# Mutational analysis of a minibinder against a bacterial PqqD family protein

The target is a bacterial protein of the PqqD family, or possibly one domain of it. Its binding site comprises an exposed β-strand, the sheet beside it and an adjoining, largely hydrophobic patch formed by helices. All structures and outcomes described here are computed predictions, and none has been measured experimentally.

Target sequence: MVEATDPEKVQLCSRLRHRTVGDEGVLVHLQNGRVLVVNEVANYCVQALDRQPMTVAELADLVAREFAVEAAQARVDVTAFLEQMRAEQAIESVADANDVRS

Starting binder, 74 residues: SRILEKLEKYIKILEELQKKSPSPEIEENLKFIRNFYNKVKKASENPEKKFGYKVIEVDPEEGVQLKWLLEILQ

This is the structural model for those sequences.
């Protein structure tokens, strides 16, 4: 069980590559061979995570402002999206990545 | 979608190159990109929600072509 008060930052997995085509995205996982095609809002999240690790709250704030979506709805949608990305091994927790190096 | 348009352009480019200078490498890339195009097209026929994403599984033997795909999408 993860503590609800501990901020968890996530980042793109190191083997994930991404390309923007129009406003959509293509994500390629070089290790497991999966390809995800994502829409404009999902691609915006990928671009944000490419710049820096973020928490769900930080990412949801960016989405709510950029797409004029209610903050509570953005939080729900980003949470669900990140869970799907984790299941596809496209994102990882920063703490887990640091453990591998240490 | 812009992805399908870009894939169509590259398919046409490869088809013209295969006519002028046939090679097994071009033929393999045509097979891959046509299959990928069809998978993306089929997935796009199912409407997406706000965040929608599509998982397009490729055969493990296509790893070299995944890197090629990244090059053509740059």
């Amino acid at each position: 069980m993860v503590e609800a008060t501990d901020p968890e930052k996530v980042q793109l997995c190191s083997r994930l590559r991404h390309r923007t085509v129009g406003d959509e995205g293509v994500l390629v996982h070089l290790q497991n061979g999966r390809v995800l095609v994502v829409n404009e809002v999902a691609n915006y999240c990928v671009q944000a995570l490419d710049r820096q690790p973020m928490t769900v709250a930080e990412l949801a704030d960016l989405v709510a402002r950029e797409f004029a979506v209610e903050a509570a709805q953005a939080r729900v949608d980003v949470t669900a999206f990140l869970e799907q990305m984790r299941a596809e091994q496209a994102i990882e927790s920063v703490a887990d990545a640091n453990d591998v190096r240490s | 979608s812009r992805i399908l348009e870009k894939l169509e352009k590259y398919i046409k480019i490869l088809e013209e190159l295969q006519k002028k200078s046939p090679s097994p490498e071009i033929e393999e890339n045509l097979k891959f990109i046509r299959n990928f195009y069809n998978k993306v097209k089929k997935a796009s026929e199912n409407p997406e929600k706000k965040f929608g994403y599509k998982v397009i599984e490729v055969d493990p033997e296509e790893g070299v072509q995944l890197k090629w795909l990244l090059e053509i999408l740059q």

The binder's single strand pairs with the target's at V35 and V37, and the preceding loop reaches target N39 and the helical patch. Binder helices 1 and 3 lie against the target sheet. Each step mutates the binder and is compared with the baseline, the best design up to that point.

1. F51Y+L70A is predicted to be strongly unfavorable for binding. The model cannot place this binder reliably, so only the old contacts are informative. Loop residue F51 sits among target V41, A42, C45, V63, D77, V78 and F81, while L70 in helix 3 covers target R17, R19 and V28. A hydroxyl may suit the mostly nonpolar patch poorly, and alanine removes much of leucine's surface, but the two effects cannot be separated.

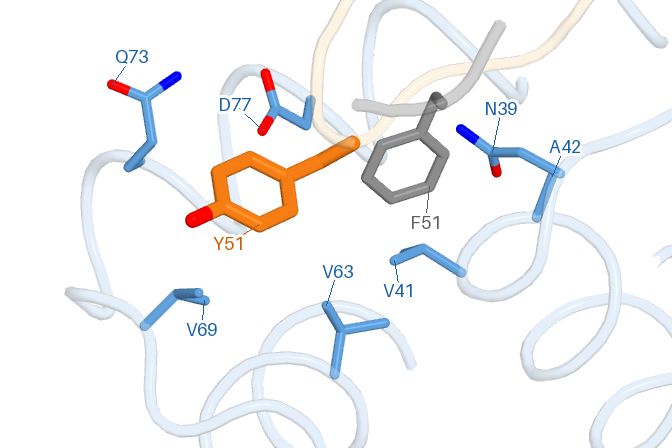
Binder mutation F51Y near target V41, A42, V63 and D77, with the old side chain in gray, the new one in orange and target residues in blue. In every panel, a dashed line is a polar contact in that particular model; the text goes by what most predictions agree on, which may be fewer bonds.

2. According to the structural model, F36L+F51I+Y53Q decreases binding. In helix 2, L36 only grazes target V35, which F36 rests against. I51 keeps target V41, A42, D77 and F81 but reaches less of the patch. On the strand, Q53 hydrogen-bonds to target Q84 and touches F81, giving up the tyrosine's contacts with L36 and V38. The backbone bond from binder G52 to target N39 also disappears. Reduced nonpolar coverage is a plausible cause.

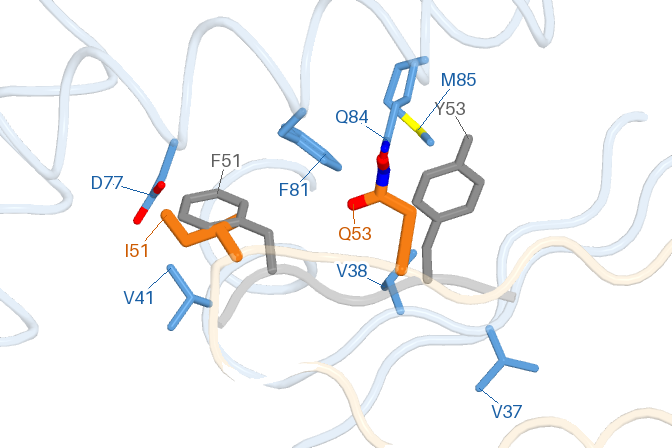
F51I and Y53Q, shown with target V38, V41, F81 and Q84.

3. Per the model, K54V probably leaves affinity about the same. This strand position keeps its backbone pairing with target V37, and valine adds nonpolar contact there. Nearby, binder F51 replaces G52 in bonding to target N39 and loses C45 and V63. The gains and losses may cancel, and the starting design remains the baseline.

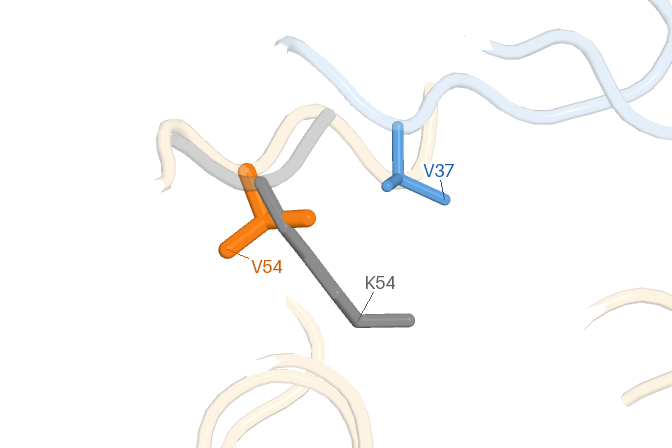
K54V beside target V37.

4. F36V+K50Y+Q74Y pushes predicted binding sharply downward. Loop residue Y50 retains the backbone bond to target N39, adds contact with V41 and V69, and hydrogen-bonds to D77. Terminal Y74 touches target R19, as glutamine does. V36, however, loses target V35. Removing that aromatic ring may outweigh the additions, although this step does not isolate it.

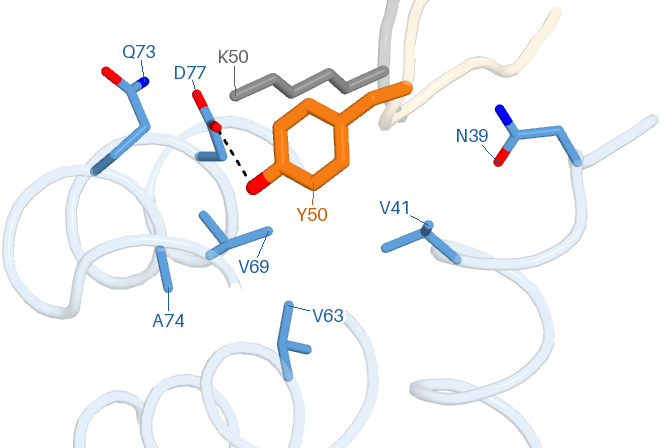
K50Y among target N39, V41, V69 and D77.

5. The complex bearing S1R+K50R+L70P is likely much looser than the baseline complex. R1, like serine, only brushes target E24, while R50 gains a salt bridge to target D77 and contact with V69. P70 keeps the leucine's partners, so the contacts do not explain the decline. Proline lacks the amide hydrogen used in helical bonding and may destabilize helix 3.

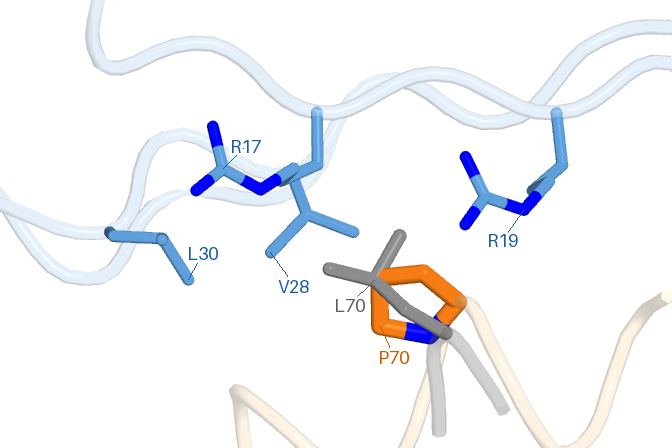
L70P with target R17, R19, V28 and L30.

6. With G52T+V55Y on the binder, predicted binding is down from the baseline. Y55 keeps the strand's contact with target E88, adds L36 and R34, and hydrogen-bonds to R34. T52 still bonds to target N39, but the glycine's backbone-to-backbone pairing is lost. Glycine may allow a geometry at the strand entrance that branched threonine resists, or the tyrosine may be too bulky.

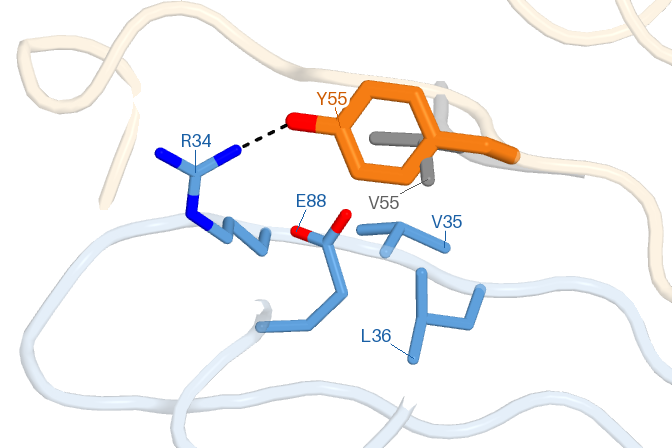
V55Y near target R34, L36 and E88.

7. The predicted effect of F36L+V58P+L66M on binding is unfavorable. In helix 3, M66 keeps target V28 and G33 and extends to V35. Loop residue P58 meets target R34, whereas valine only skims G33 and V35. As in step 2, L36 has little hold on target V35 and binder G52 loses its backbone pairing with N39. F36L is therefore a suspect, though its companions may contribute.

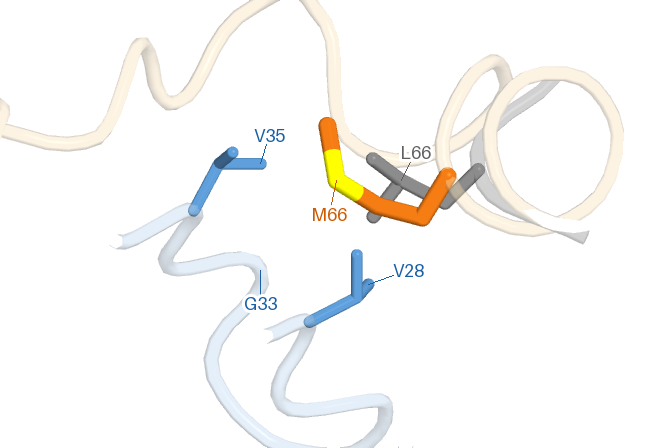
L66M with target V28, G33 and V35.

8. In the structural model, F36L+L70I weakens binding. L36 makes no persistent contact with the target. I70 keeps target R17 and V28 and gains L30, but loses R19, including the backbone hydrogen bond. Isoleucine is as hydrophobic as leucine, so any cost at position 70 probably reflects shape. The recurring F36L could also account for the decline.

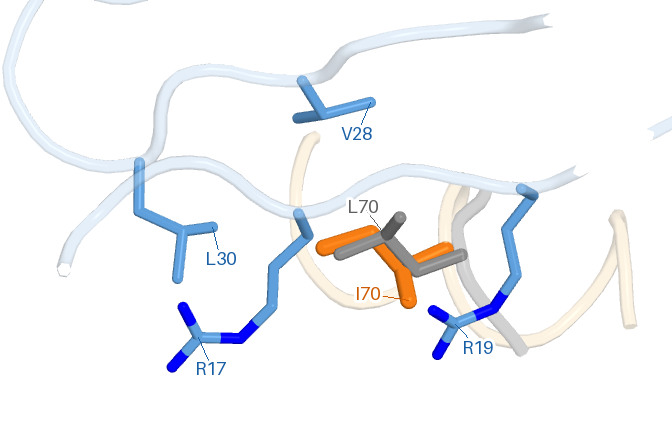
L70I among target R17, R19, V28 and L30.

9. By the model's estimate, F51I probably boosts affinity. Isoleucine keeps target V41, A42, D77, V78 and F81 while releasing C45 and V63, and contact with target E88 passes from binder V55 to Y53. The branched side chain may seat the loop and strand more comfortably than the ring does, despite reaching less of the patch. This suggests that the loss in step 2 arises from F36L, Y53Q or the combination. F51I enters the baseline.

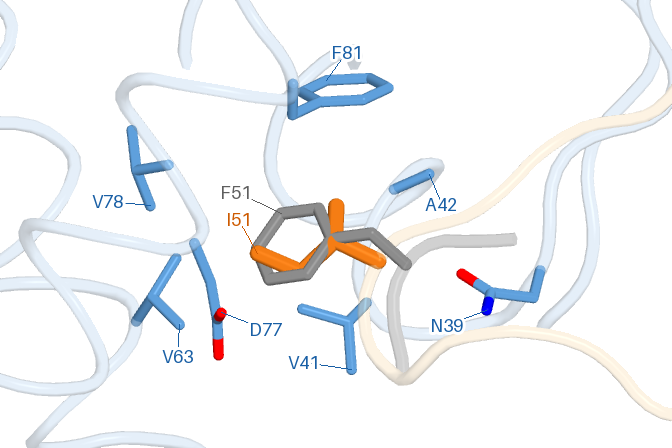
F51I with target V41, A42, D77, V78 and F81.

10. I51V+E57D moves predicted binding downward. Valine no longer reaches target V78. In the loop after the strand, D57 preserves the salt bridge to target R34 but loses the glutamate's additional side-chain contact with it. Each mutation removes one carbon, and either residue may now be too short for its site.

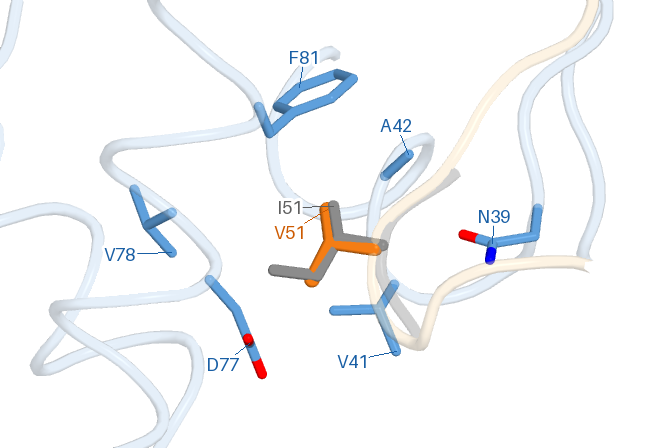
I51V near target V41, A42, V78 and F81.

11. The complex carrying Y53F+V58P+K67R is likely tighter than that of the baseline. F53 retains target L36, V38, F81, Q84, M85 and E88, losing only the hydrogen bond to E88, so the ring appears to matter more than the hydroxyl. P58 settles against target V35 and may stiffen its loop. In helix 3, R67 reaches target L30 where lysine has no lasting contact, although it also approaches the like-charged R15. No single mutation can be credited, and all three are carried forward.

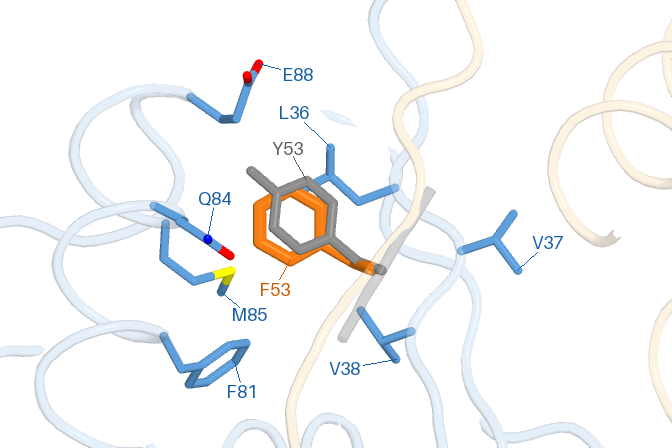
Y53F among target L36, V38, F81, M85 and E88.

12. With I3V+E48L+G63E, modelled binding is far below the baseline. V3 in helix 1 keeps target V21 and V26, adds V37, and exchanges side-chain contact with E24 for a backbone hydrogen bond. Loop residue L48 leans on target N39, which glutamate scarcely meets, and position 63 in helix 3 stays clear of the target. Binder E57 loses some contact with target R34. These shifts hardly explain so large a drop, which may originate in the binder's own fold.

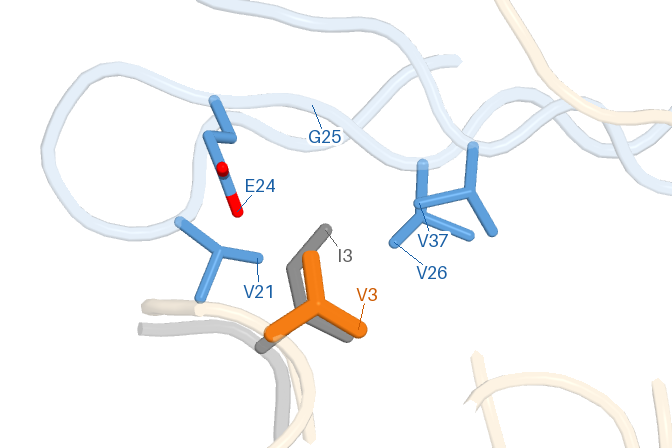
I3V with target V21, E24, V26 and V37.

13. L73A is computed to be strongly unfavorable for binding. Near the end of helix 3, alanine still touches target R19 and V26, but offers much less surface than leucine. Elsewhere, binder R67 moves away from target L30 and R15, and P58 shifts from V35 to G33. This single mutation suggests that the bulk of L73 both fills the interface and positions the helix.

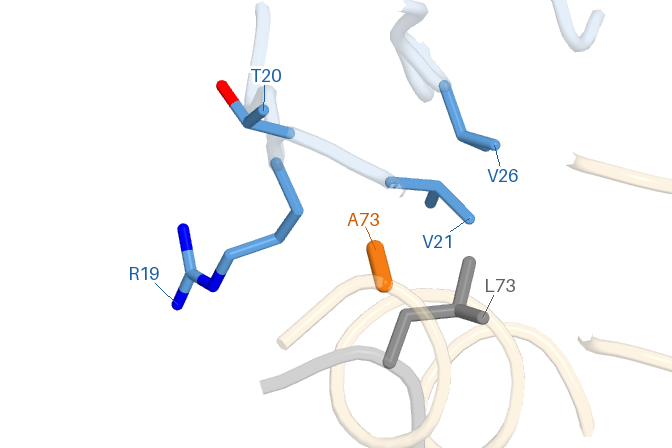
L73A beside target R19, V21 and V26.

14. The structural model indicates that R2K+K54I reduces binding. K2 in helix 1 preserves the arginine's contacts with target V21 and G22 and its backbone bond to E24. I54 keeps the strand pairing and adds side-chain contact with target V37. The contacts offer no clear reason for the loss, but, as in step 3, a hydrophobic residue at position 54 brings no evident gain.

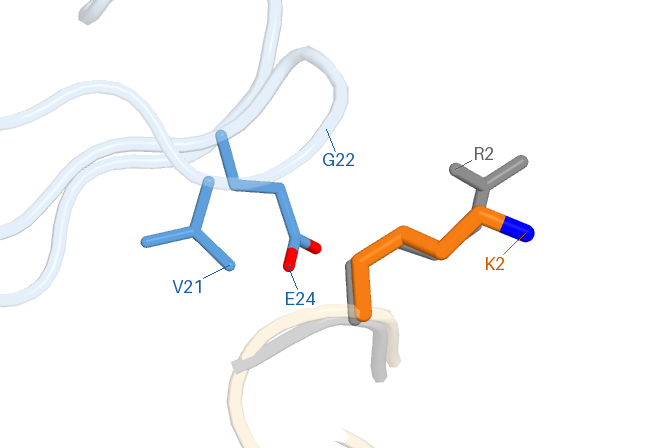
R2K near target V21, G22 and E24.

15. Per the model, F36N+L70S probably lowers affinity greatly. No dependable binding arrangement emerges. Both mutations replace large hydrophobic residues with small polar ones, removing the side chains that cover target V35 and the R17, R19 and V28 surface. The binder's helices may also lose internal support.

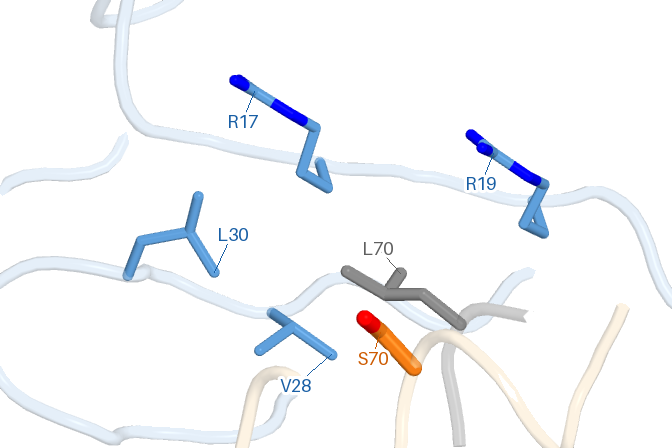
L70S with target R17, R19, V28 and L30.

16. K9E+K54I shifts predicted binding downward. Position 9 in helix 1 stays away from the target with either charge. I54 again adds contact with target V37, while binder L66 loses target V28. K54I is common to this decline and that of step 14, which implicates it without excluding an indirect effect of the charge reversal.

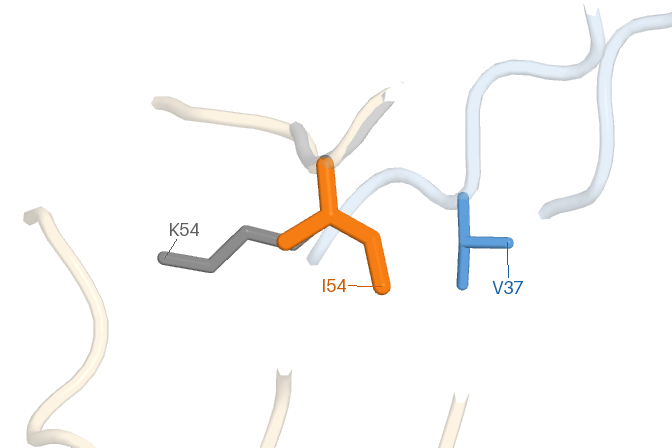
K54I beside target V37.

17. The complex with R2Y+E57F is likely far looser than the baseline complex, and the model leaves the binder's placement uncertain. E57F removes the charge needed for the salt bridge to target R34. R2Y removes a positive charge near the target's acidic D23 and E24. Either loss could matter, as could the bulk of the new rings.

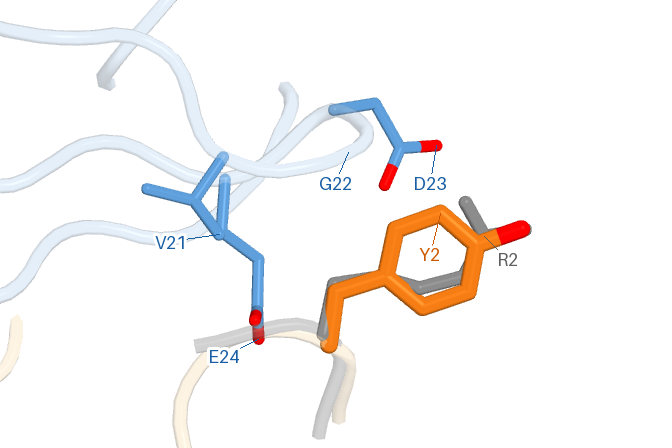
R2Y near target V21, G22, D23 and E24.

18. With I3V+K49P on the binder, predicted binding is up from the baseline. V3 again adds target V37 and a backbone bond to E24, and binder R2 gains further contact with E24. P49 preserves the backbone bond to target N39 and may preorganize the loop leading to I51. Neither mutation is isolated, but the result points toward E48L or G63E as the liability in step 12. Both I3V and K49P are retained.

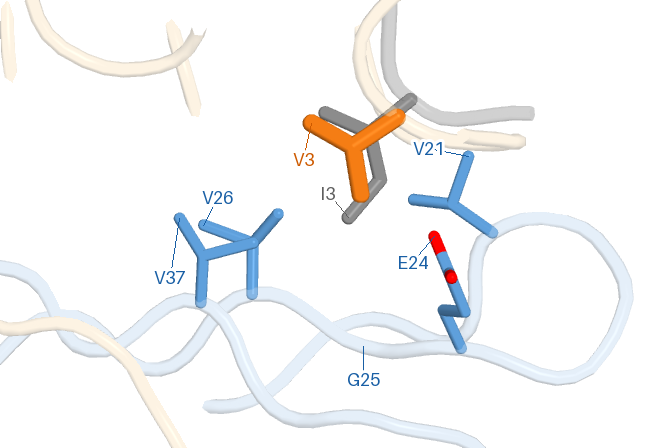
I3V among target V21, E24, V26 and V37.

The best design is that of step 18, which carries I3V+K49P+F51I+Y53F+V58P+K67R. It is predicted to bind far better than the starting design, with a confidently modelled interface.

Final binder: SRVLEKLEKYIKILEELQKKSPSPEIEENLKFIRNFYNKVKKASENPEPKIGFKVIEPDPEEGVQLRWLLEILQ

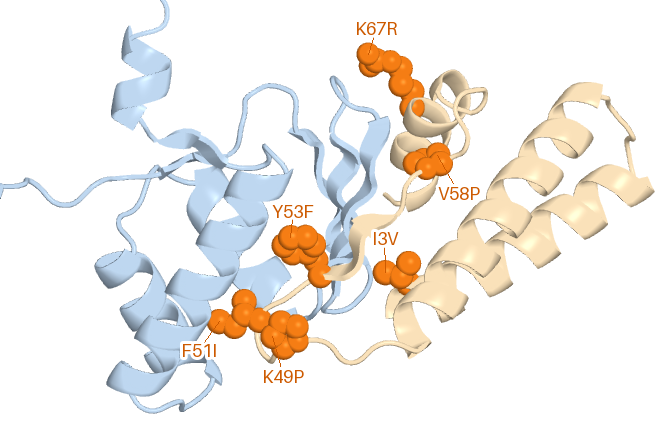
The final complex, with the target in pale blue, the binder in pale orange and side chains that differ from the start as orange spheres.

For this target, the predictions favor a binder whose backbone pairs with target V35, V37 and N39 through positions 56, 54 and 52, with glycine at 52. They favor isoleucine at 51 in the helical patch, the only gain traced to one mutation, and an aromatic ring at 53 across target L36, V38, F81 and M85. Large hydrophobic residues are preferred over the target sheet: phenylalanine at 36 and leucine at 70 and 73. The best design also keeps E57 against target R34, and R2 with a compact V3 near target V21 and E24. Loop prolines at 49 and 58 and arginine at 67 occur in favorable combinations.

The predictions argue against truncating L73 and, from combined mutations only, against shrinking F36, replacing L70, shortening I51 or removing the charges at 2 and 57. Added contacts at 50, 54 and 55 bring no predicted improvement in the variants tried, so preserving strand pairing and well-fitted hydrophobic side chains appears more useful than simply enlarging the interface.